Engineer: How does an antibody grip a largely helical surface where charged side chains lie among small hydrophobic patches? The target is 7-alpha-hydroxysteroid dehydrogenase from Klebsiella pneumoniae, and the binder is an Fv, numbered sequentially along each chain.

Target: MNNSAKIALVTGGSRGLGRATVEALAQRGVNVVLTYKTCLAEANEVVTRVEALGARAIALPFSAGRNRHL

Starting design: VH: EVQLVESGGGLVKPGGSLRLSCAASGFTIGNANSNWVRQAPGKGLEWVGRIKKKAAGAPTDYAAPVKGRFTISRDDSKNTLYLQMNSLKSEDTAVYYCTTVELDLSTGSLYFYWGQGTLVTVSS VL: QSVLTQPPSVSGAPGQRVTISCTGSSSNIGGGRYVYWYQQLPGTAPKLIIYGDNLRPSGVPDRFSASKSGPSASLAITGLQAEDEADYYCQSYDNSVNNATVFGTGTKVTVL

This is the structural model for those sequences.
Amino acid sequence: MNNSAKIALVTGGSRGLGRATVEALAQRGVNVVLTYKTCLAEANEVVTRVEALGARAIALPFSAGRNRHL
Amino acid sequence: EVQLVESGGGLVKPGGSLRLSCAASGFTIGNANSNWVRQAPGKGLEWVGRIKKKAAGAPTDYAAPVKGRFTISRDDSKNTLYLQMNSLKSEDTAVYYCTTVELDLSTGSLYFYWGQGTLVTVSS
Amino acid sequence: QSVLTQPPSVSGAPGQRVTISCTGSSSNIGGGRYVYWYQQLPGTAPKLIIYGDNLRPSGVPDRFSASKSGPSASLAITGLQAEDEADYYCQSYDNSVNNATVFGTGTKVTVL
């Protein structure tokens, strides 16, 4: 795959423009790390869609301050 | 209506070969990620292998017990998935299912399909 | 080869709640890989009832729900009905085995 080694970070990737961006990247074979604020189910839907497009994704909760993780 | 129909199962002796087919109707199988899953009589589900959608380059992956003996392929002109099984062993006896995941880009809908299975019996 | 561990059986009376555990490892569920759940009625092919850890496909009643914490996942069936008597399998992906699909050992749900 031409873009299989690429990884993109998309903040707010579980809905709206962020979700559209994640799915467009997945169609191009780009793997995605996305963040979401509150709705785990929305994030899980997006990750499932990326996997169905043939790419990989992980969803991380957005957190402020000292507890940020990737 | 969407269907996946497996065929080609039967009785075969150890060391033999068999080719299974999974005919898709109601959707384009090349737009889906496809897997073969088997279930030995009275046992649980076991993954056999996958072929990803055409747009992803159609890469294949296999479970360790079948790697080197089984080959997954797809004929887009016939809308059909295949499993070529060589060097068959008694532990390959199972019902073989094809299963697909498709994201329909025109509607944005996710679809998950399973066939009804075809029985392969490997016995002397 | 990785396997997801489930109890062999659980049972409940009609109307009750049952749960089915699914325990993996850091290379699959504990590594952030998503969990799927399948129902297999006697003599039939499996049917997907949960995808993406906790999402229901269209047509699956909301009395089926699922959650995940660390290396473990759980399927809950509330309002248990006779038609829920079936085998249930969890499924995930394993990072250590070239993205292999891994299934749980299966759980028979009995309605008393």

Analyst: It has to cover nonpolar surface while finding partners for any polar groups it buries. Every structure and binding outcome here is a prediction from a modelled interface, with nothing measured. The starting design, our current lead, has no reliable placement on the target.

Engineer: What does VH S109R with VL L55W do?

Analyst: That variant is predicted to bind worse. With these larger side chains in CDR-H3 and CDR-L2, the antibody still finds no definite position, so contacts cannot explain the decline. The starting design remains the current lead.

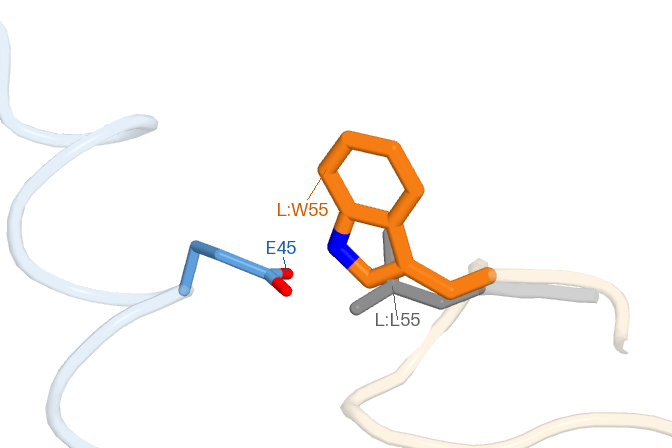
VL L55W near target E45, with the old binder overlaid on the new pose, the old side chain gray, the new one orange and the target blue. Each close-up shows one of several predicted models, with close polar atoms joined by dashes; the text goes by what most predictions agree on, which may be fewer bonds.

Engineer: And VH N33Q/K53Q?

Analyst: It is predicted to bind much better and becomes the current lead. A defined complex emerges. VH Q33 in CDR-H1 hydrogen-bonds to the backbone of target A52, while VH Q53 in CDR-H2 rests against target Q27 and hydrogen-bonds to it and to the L53 backbone. Long, neutral amides plausibly suit these polar groups, though neither mutation can be credited alone.

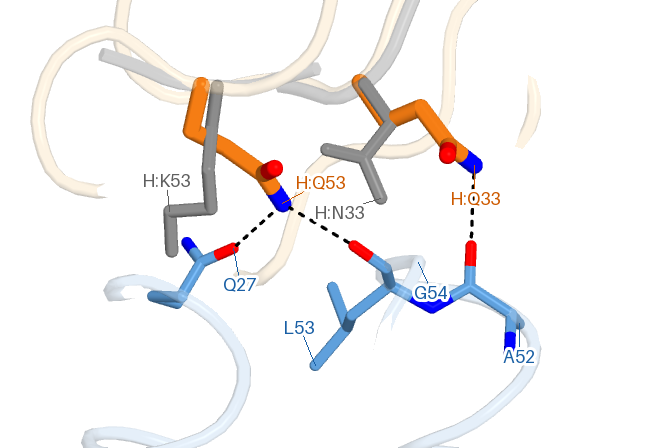
VH N33Q/K53Q beside target Q27, A52, L53 and G54, with the old binder overlaid on the new pose.

Engineer: What about VH A55L with VL Y34F?

Analyst: The pair is predicted to weaken binding and is dropped. VH L55 in CDR-H2 still meets target R28, and VL F34 in CDR-L1 still covers target V47, T48 and E51. Elsewhere, VL Y51 gains packing against target T48, but VH Q53 loses its packing against target Q27, which may be the cost.

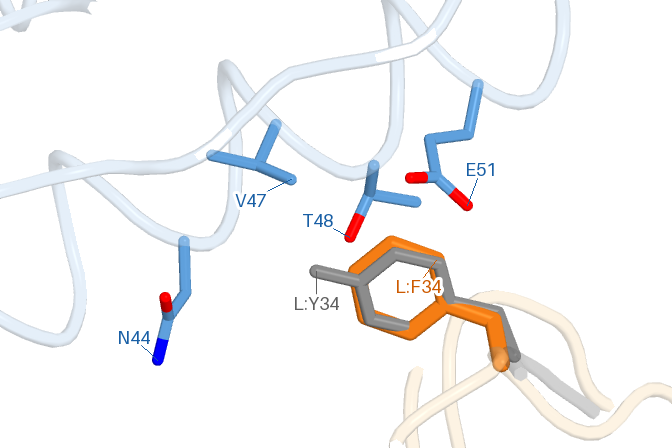
VL Y34F beside target N44, V47, T48 and E51.

Engineer: Suppose VH A55L comes with VL G52F instead?

Analyst: Then it is predicted to bind much worse, and its placement becomes uncertain. In the current lead, VH A55 touches target R28 and VL G52 in CDR-L2 grazes target T48. A phenyl ring may not fit where that glycine sits.

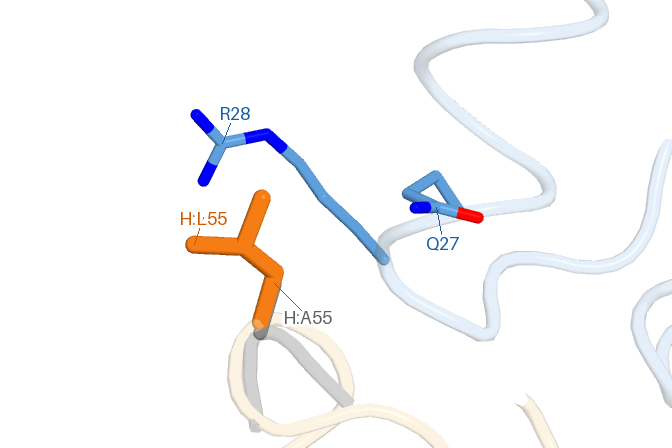
VH A55L near target Q27 and R28.

Engineer: How does VH G108F/F112W with VL L55V fare?

Analyst: It is predicted to bind worse. In CDR-H3, VH F108 keeps the backbone hydrogen bond to target R49 and adds contact with A20, while VH W112 stays against target A52. VL V55 loses the leucine's contact with target E45. That loss or the extra bulk could be responsible.

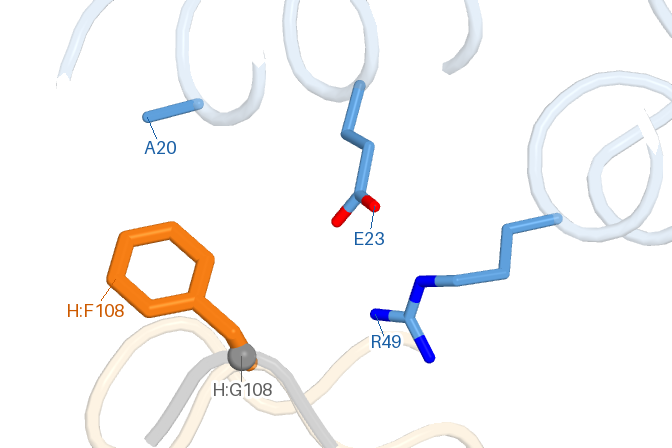
VH G108F beside target A20, E23 and R49.

Engineer: What happens with VH A56E/F112I?

Analyst: These mutations are predicted to weaken binding greatly, leaving no dependable complex. Beforehand, VH A56 in CDR-H2 lies against target R28 and VH F112 against target A52. Glutamate beside arginine looks attractive, but a salt bridge needs suitable geometry, and isoleucine may replace the ring poorly.

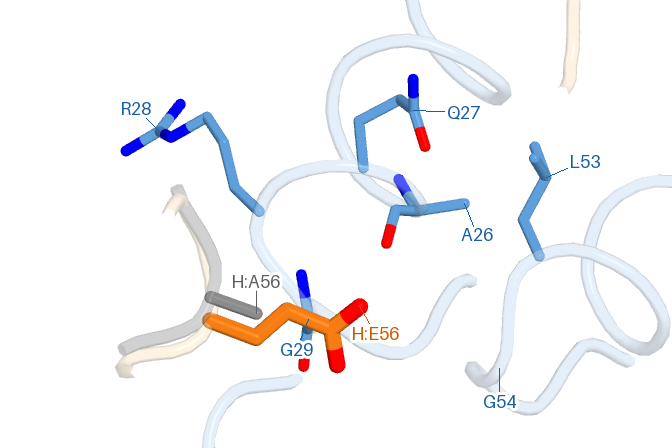
VH A56E overlaid on the earlier pose, near target Q27, R28 and G29.

Engineer: And VL R33L/Y36N/Y93R, across CDR-L1 and CDR-L3?

Analyst: This variant is predicted to bind worse. VL R33 forms a salt bridge with target E51 and lies against R56, whereas leucine only brushes E51. VL N36 loses the tyrosine's light contacts, VL R93 merely grazes target E51 and G54, and VL Y34 leaves target V47. Losing the salt bridge may outweigh any relief from repulsion by target R56.

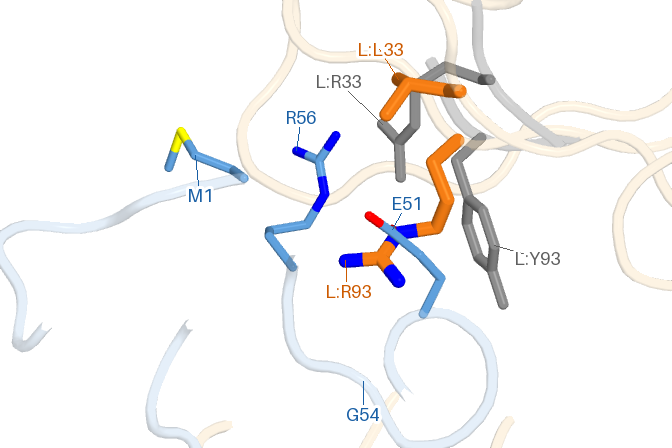
VL R33L/Y93R near target M1, E51, G54 and R56.

Engineer: What of VH L110D with VL Y51S?

Analyst: They are predicted to weaken binding sharply, and the complex is no longer well defined. VH L110 in CDR-H3 normally rests on target R49 and L53, while VL Y51 in the framework skims target E45 and T48. Burying aspartate in leucine's place is probably costly, even near an arginine.

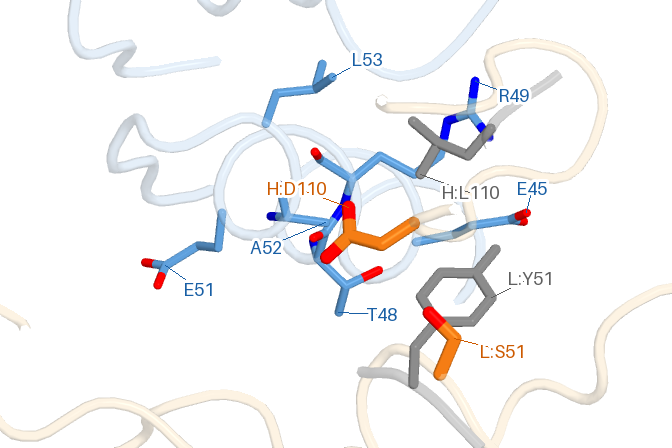
VH L110D and VL Y51S overlaid on the earlier pose, near target E45, T48, R49 and L53.

Engineer: How about VH L103G/F112N with VL Y93G?

Analyst: It is predicted to bind far worse, with no settled orientation. The mutations remove the VH L103 side chain from target E23 and L53, the VH F112 ring from target A52, and VL Y93's light touch on target E51. That probably strips away too much nonpolar surface.

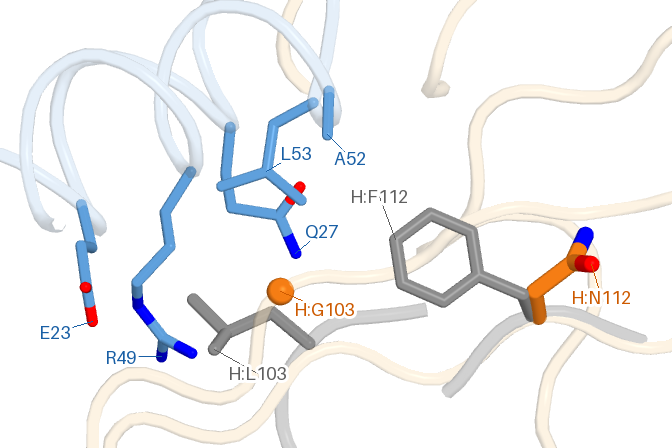
VH L103G/F112N overlaid on the earlier pose, near target E23, R49, A52 and L53.

Engineer: And VH V101F/L103Y/F112L, all in CDR-H3?

Analyst: That combination is predicted to weaken binding. VH F101 keeps the contact with target A52, but VH L112 does not. VH Y103 trades target E23 and L53 for packing against R49 and a hydrogen bond to R19. VH Q33 and Q53 gain packing against target L53, VH L110 shifts from target R49 to T48, and VL Y34 leaves target E51. The gains apparently fail to repay the losses.

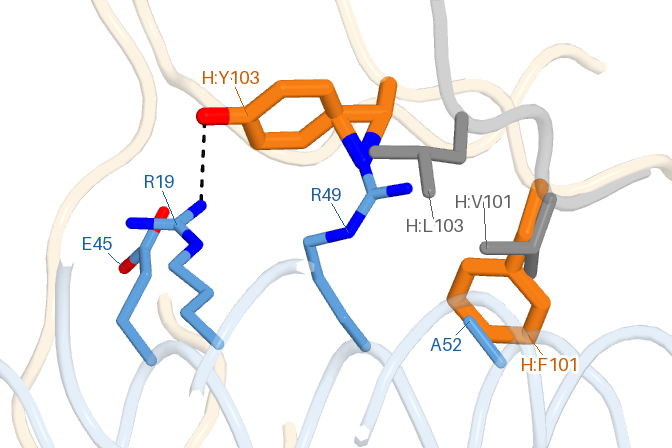
VH V101F/L103Y near target R19, E45, R49 and A52, with the old binder overlaid on the new pose.

Engineer: What does VH Q53W/S109Y with VL R33Y give?

Analyst: A variant predicted to bind much worse, which cannot be placed reliably. It replaces both the VH Q53 amide that bonds to target Q27 and L53 and the VL R33 charge that pairs with target E51. Aromatic rings are unlikely to reproduce those interactions, and VH Y109 adds bulk where serine just reaches target R49.

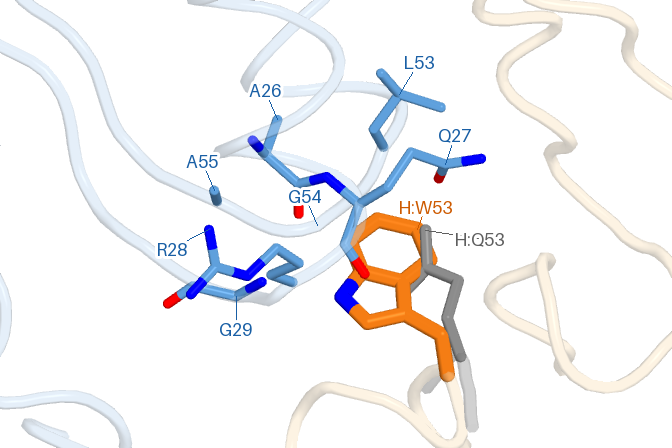
VH Q53W overlaid on the earlier pose, near target Q27, R28, L53 and G54.

Engineer: And VH K52Q with VL N98S?

Analyst: It is predicted to bind worse. VH K52 in CDR-H2 lies against target G54 and hydrogen-bonds to its backbone, while glutamine only brushes L53 and G54. VH Q33 also loses its bond to target A52, although VL Y51 gains packing against target T48. VL position 98 in CDR-L3 makes no lasting contact either way, so losing lysine is the likelier cause.

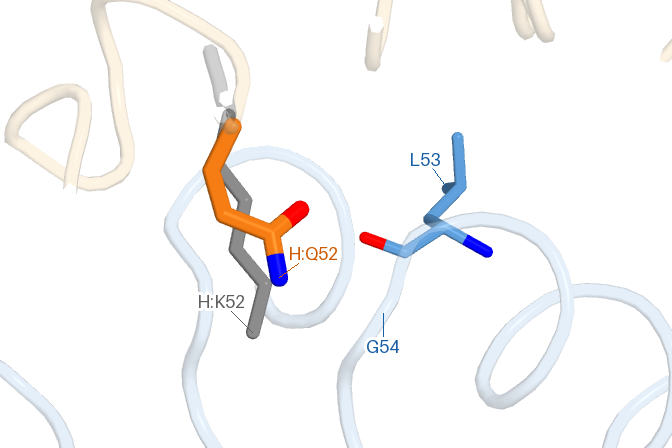
VH K52Q beside target L53 and G54.

Engineer: What about VH G108Y with VL Y36F?

Analyst: The pair is predicted to weaken binding greatly, and no clear complex remains. In the current lead, the VH G108 backbone bonds to target R49, and VL Y36 lightly touches target T48, E51 and A52. The loop may need glycine's flexibility, though the missing VL hydroxyl could also matter.

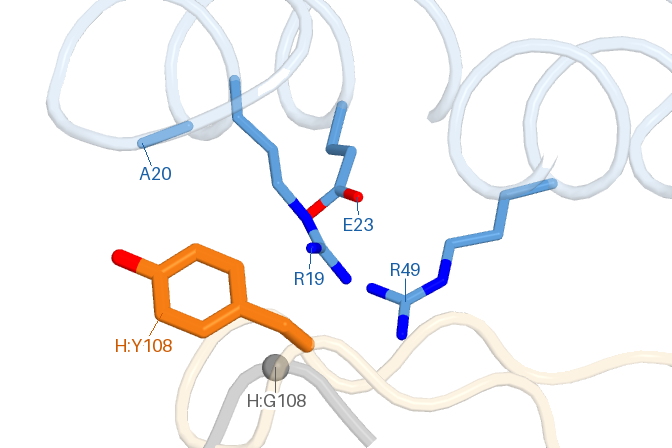
VH G108Y near target R19, A20, E23 and R49.

Engineer: How does VH Q33M with VL Y34R/Y93L fare?

Analyst: It is predicted to bind better and becomes the current lead. VH M33 exchanges the hydrogen bond to target A52 for hydrophobic contact with L53. VL R34 leaves target V47 but still covers T48 and E51, adding a hydrogen bond to N44 and another from its own backbone to E51. VL L93 sits against target E51, which tyrosine only grazes.

Elsewhere, VL R33 shifts its packing from target R56 to E51, VL Y51 settles against target T48, VL N99 bonds to the target G54 backbone, and VH A55 leaves target R28. A closer fit around target E51 and L53 may explain the shared gain.

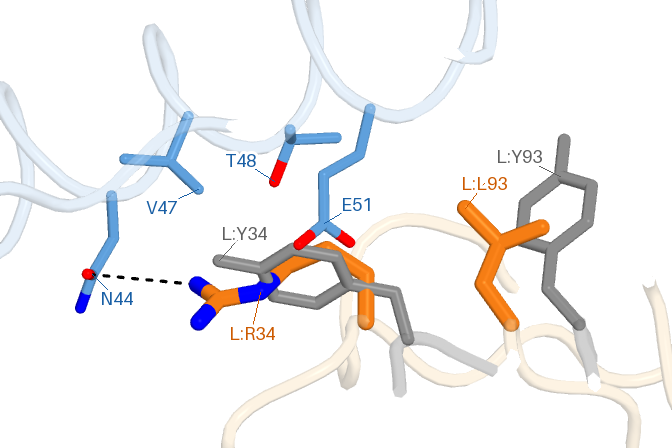
VL Y34R/Y93L beside target N44, V47, T48 and E51.

Engineer: And VH G108F with VL R33K?

Analyst: That variant is predicted to bind far worse and is dropped. VL K33 keeps the charge but loses the salt bridge and packing with target E51, perhaps because lysine lacks arginine's reach and flat end group. VH F108 retains the backbone bond to target R49 and adds contacts with A20 and E23. VH L103 leaves target R49, and VH Q53 and A55 rearrange around target Q27, so the cause is not isolated.

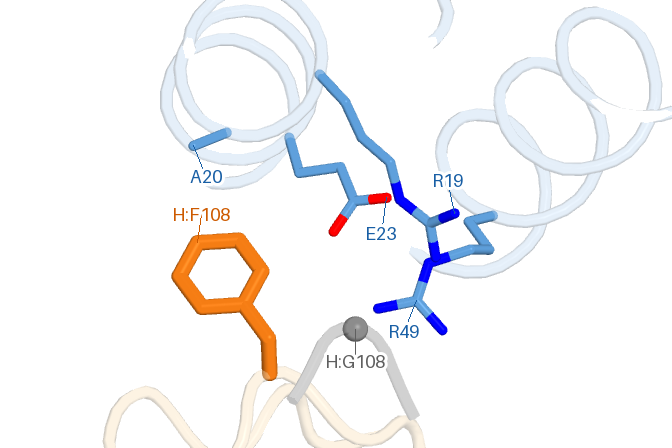
VH G108F near target R19, A20, E23 and R49.

Engineer: What does VL G31A/N99D do?

Analyst: It is predicted to strengthen binding, and both mutations are carried forward. In CDR-L3, VL D99 replaces the hydrogen bond to the target G54 backbone with a salt bridge to R56, plausibly offsetting the positive charge near VL R33. VL position 31 in CDR-L1 has no stable contact before or after. VH Q53 also gains a bond to the target L53 backbone, VH A55 returns to target R28, and the VH G108 backbone bonds to target R19.

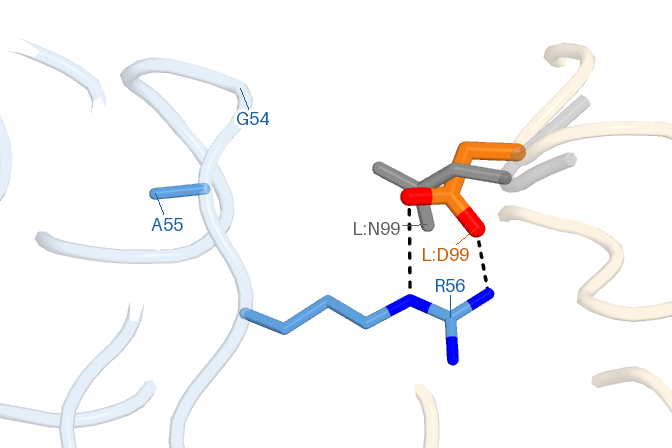
VL N99D beside target G54, A55 and R56.

Engineer: Which design is best overall?

Analyst: The current lead, carrying VH N33M/K53Q and VL G31A/Y34R/Y93L/N99D. It is predicted to bind much better than the start, with a confidently modelled interface.

Final design: VH: EVQLVESGGGLVKPGGSLRLSCAASGFTIGNAMSNWVRQAPGKGLEWVGRIKQKAAGAPTDYAAPVKGRFTISRDDSKNTLYLQMNSLKSEDTAVYYCTTVELDLSTGSLYFYWGQGTLVTVSS VL: QSVLTQPPSVSGAPGQRVTISCTGSSSNIGAGRRVYWYQQLPGTAPKLIIYGDNLRPSGVPDRFSASKSGPSASLAITGLQAEDEADYYCQSLDNSVNDATVFGTGTKVTVL

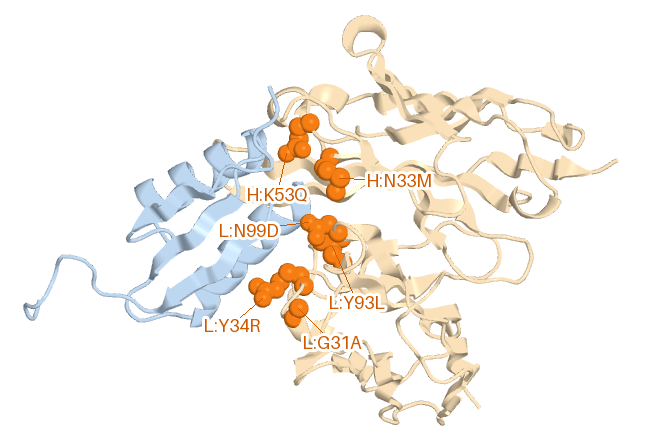
The whole final complex, with the target pale blue, the binder pale orange and side chains that differ from the start as orange spheres.

Engineer: So what does this target want from a binder?

Analyst: The predictions favor nonpolar cover over target A52 and L53, supplied by VH M33, V101, L103 and L110, with polar partners around it. VH Q53 offers an amide to the backbones of target Q27 and L53, and VH K52 offers an amine to that of target G54. Small VH A55 and A56 fit against target R28, while VH G108 presents its backbone to target R19 and R49. VL R33 and R34 bring arginines to target E51, and VL D99 brings a carboxylate to target R56.

Because the mutations come in groups, the cautions are inferences. The predictions favor keeping VH F112, keeping charge and cavities out of the hydrophobic CDR-H3 contacts, avoiding rings at VH G108 and VL G52, and preserving arginine at VL 33, even over lysine.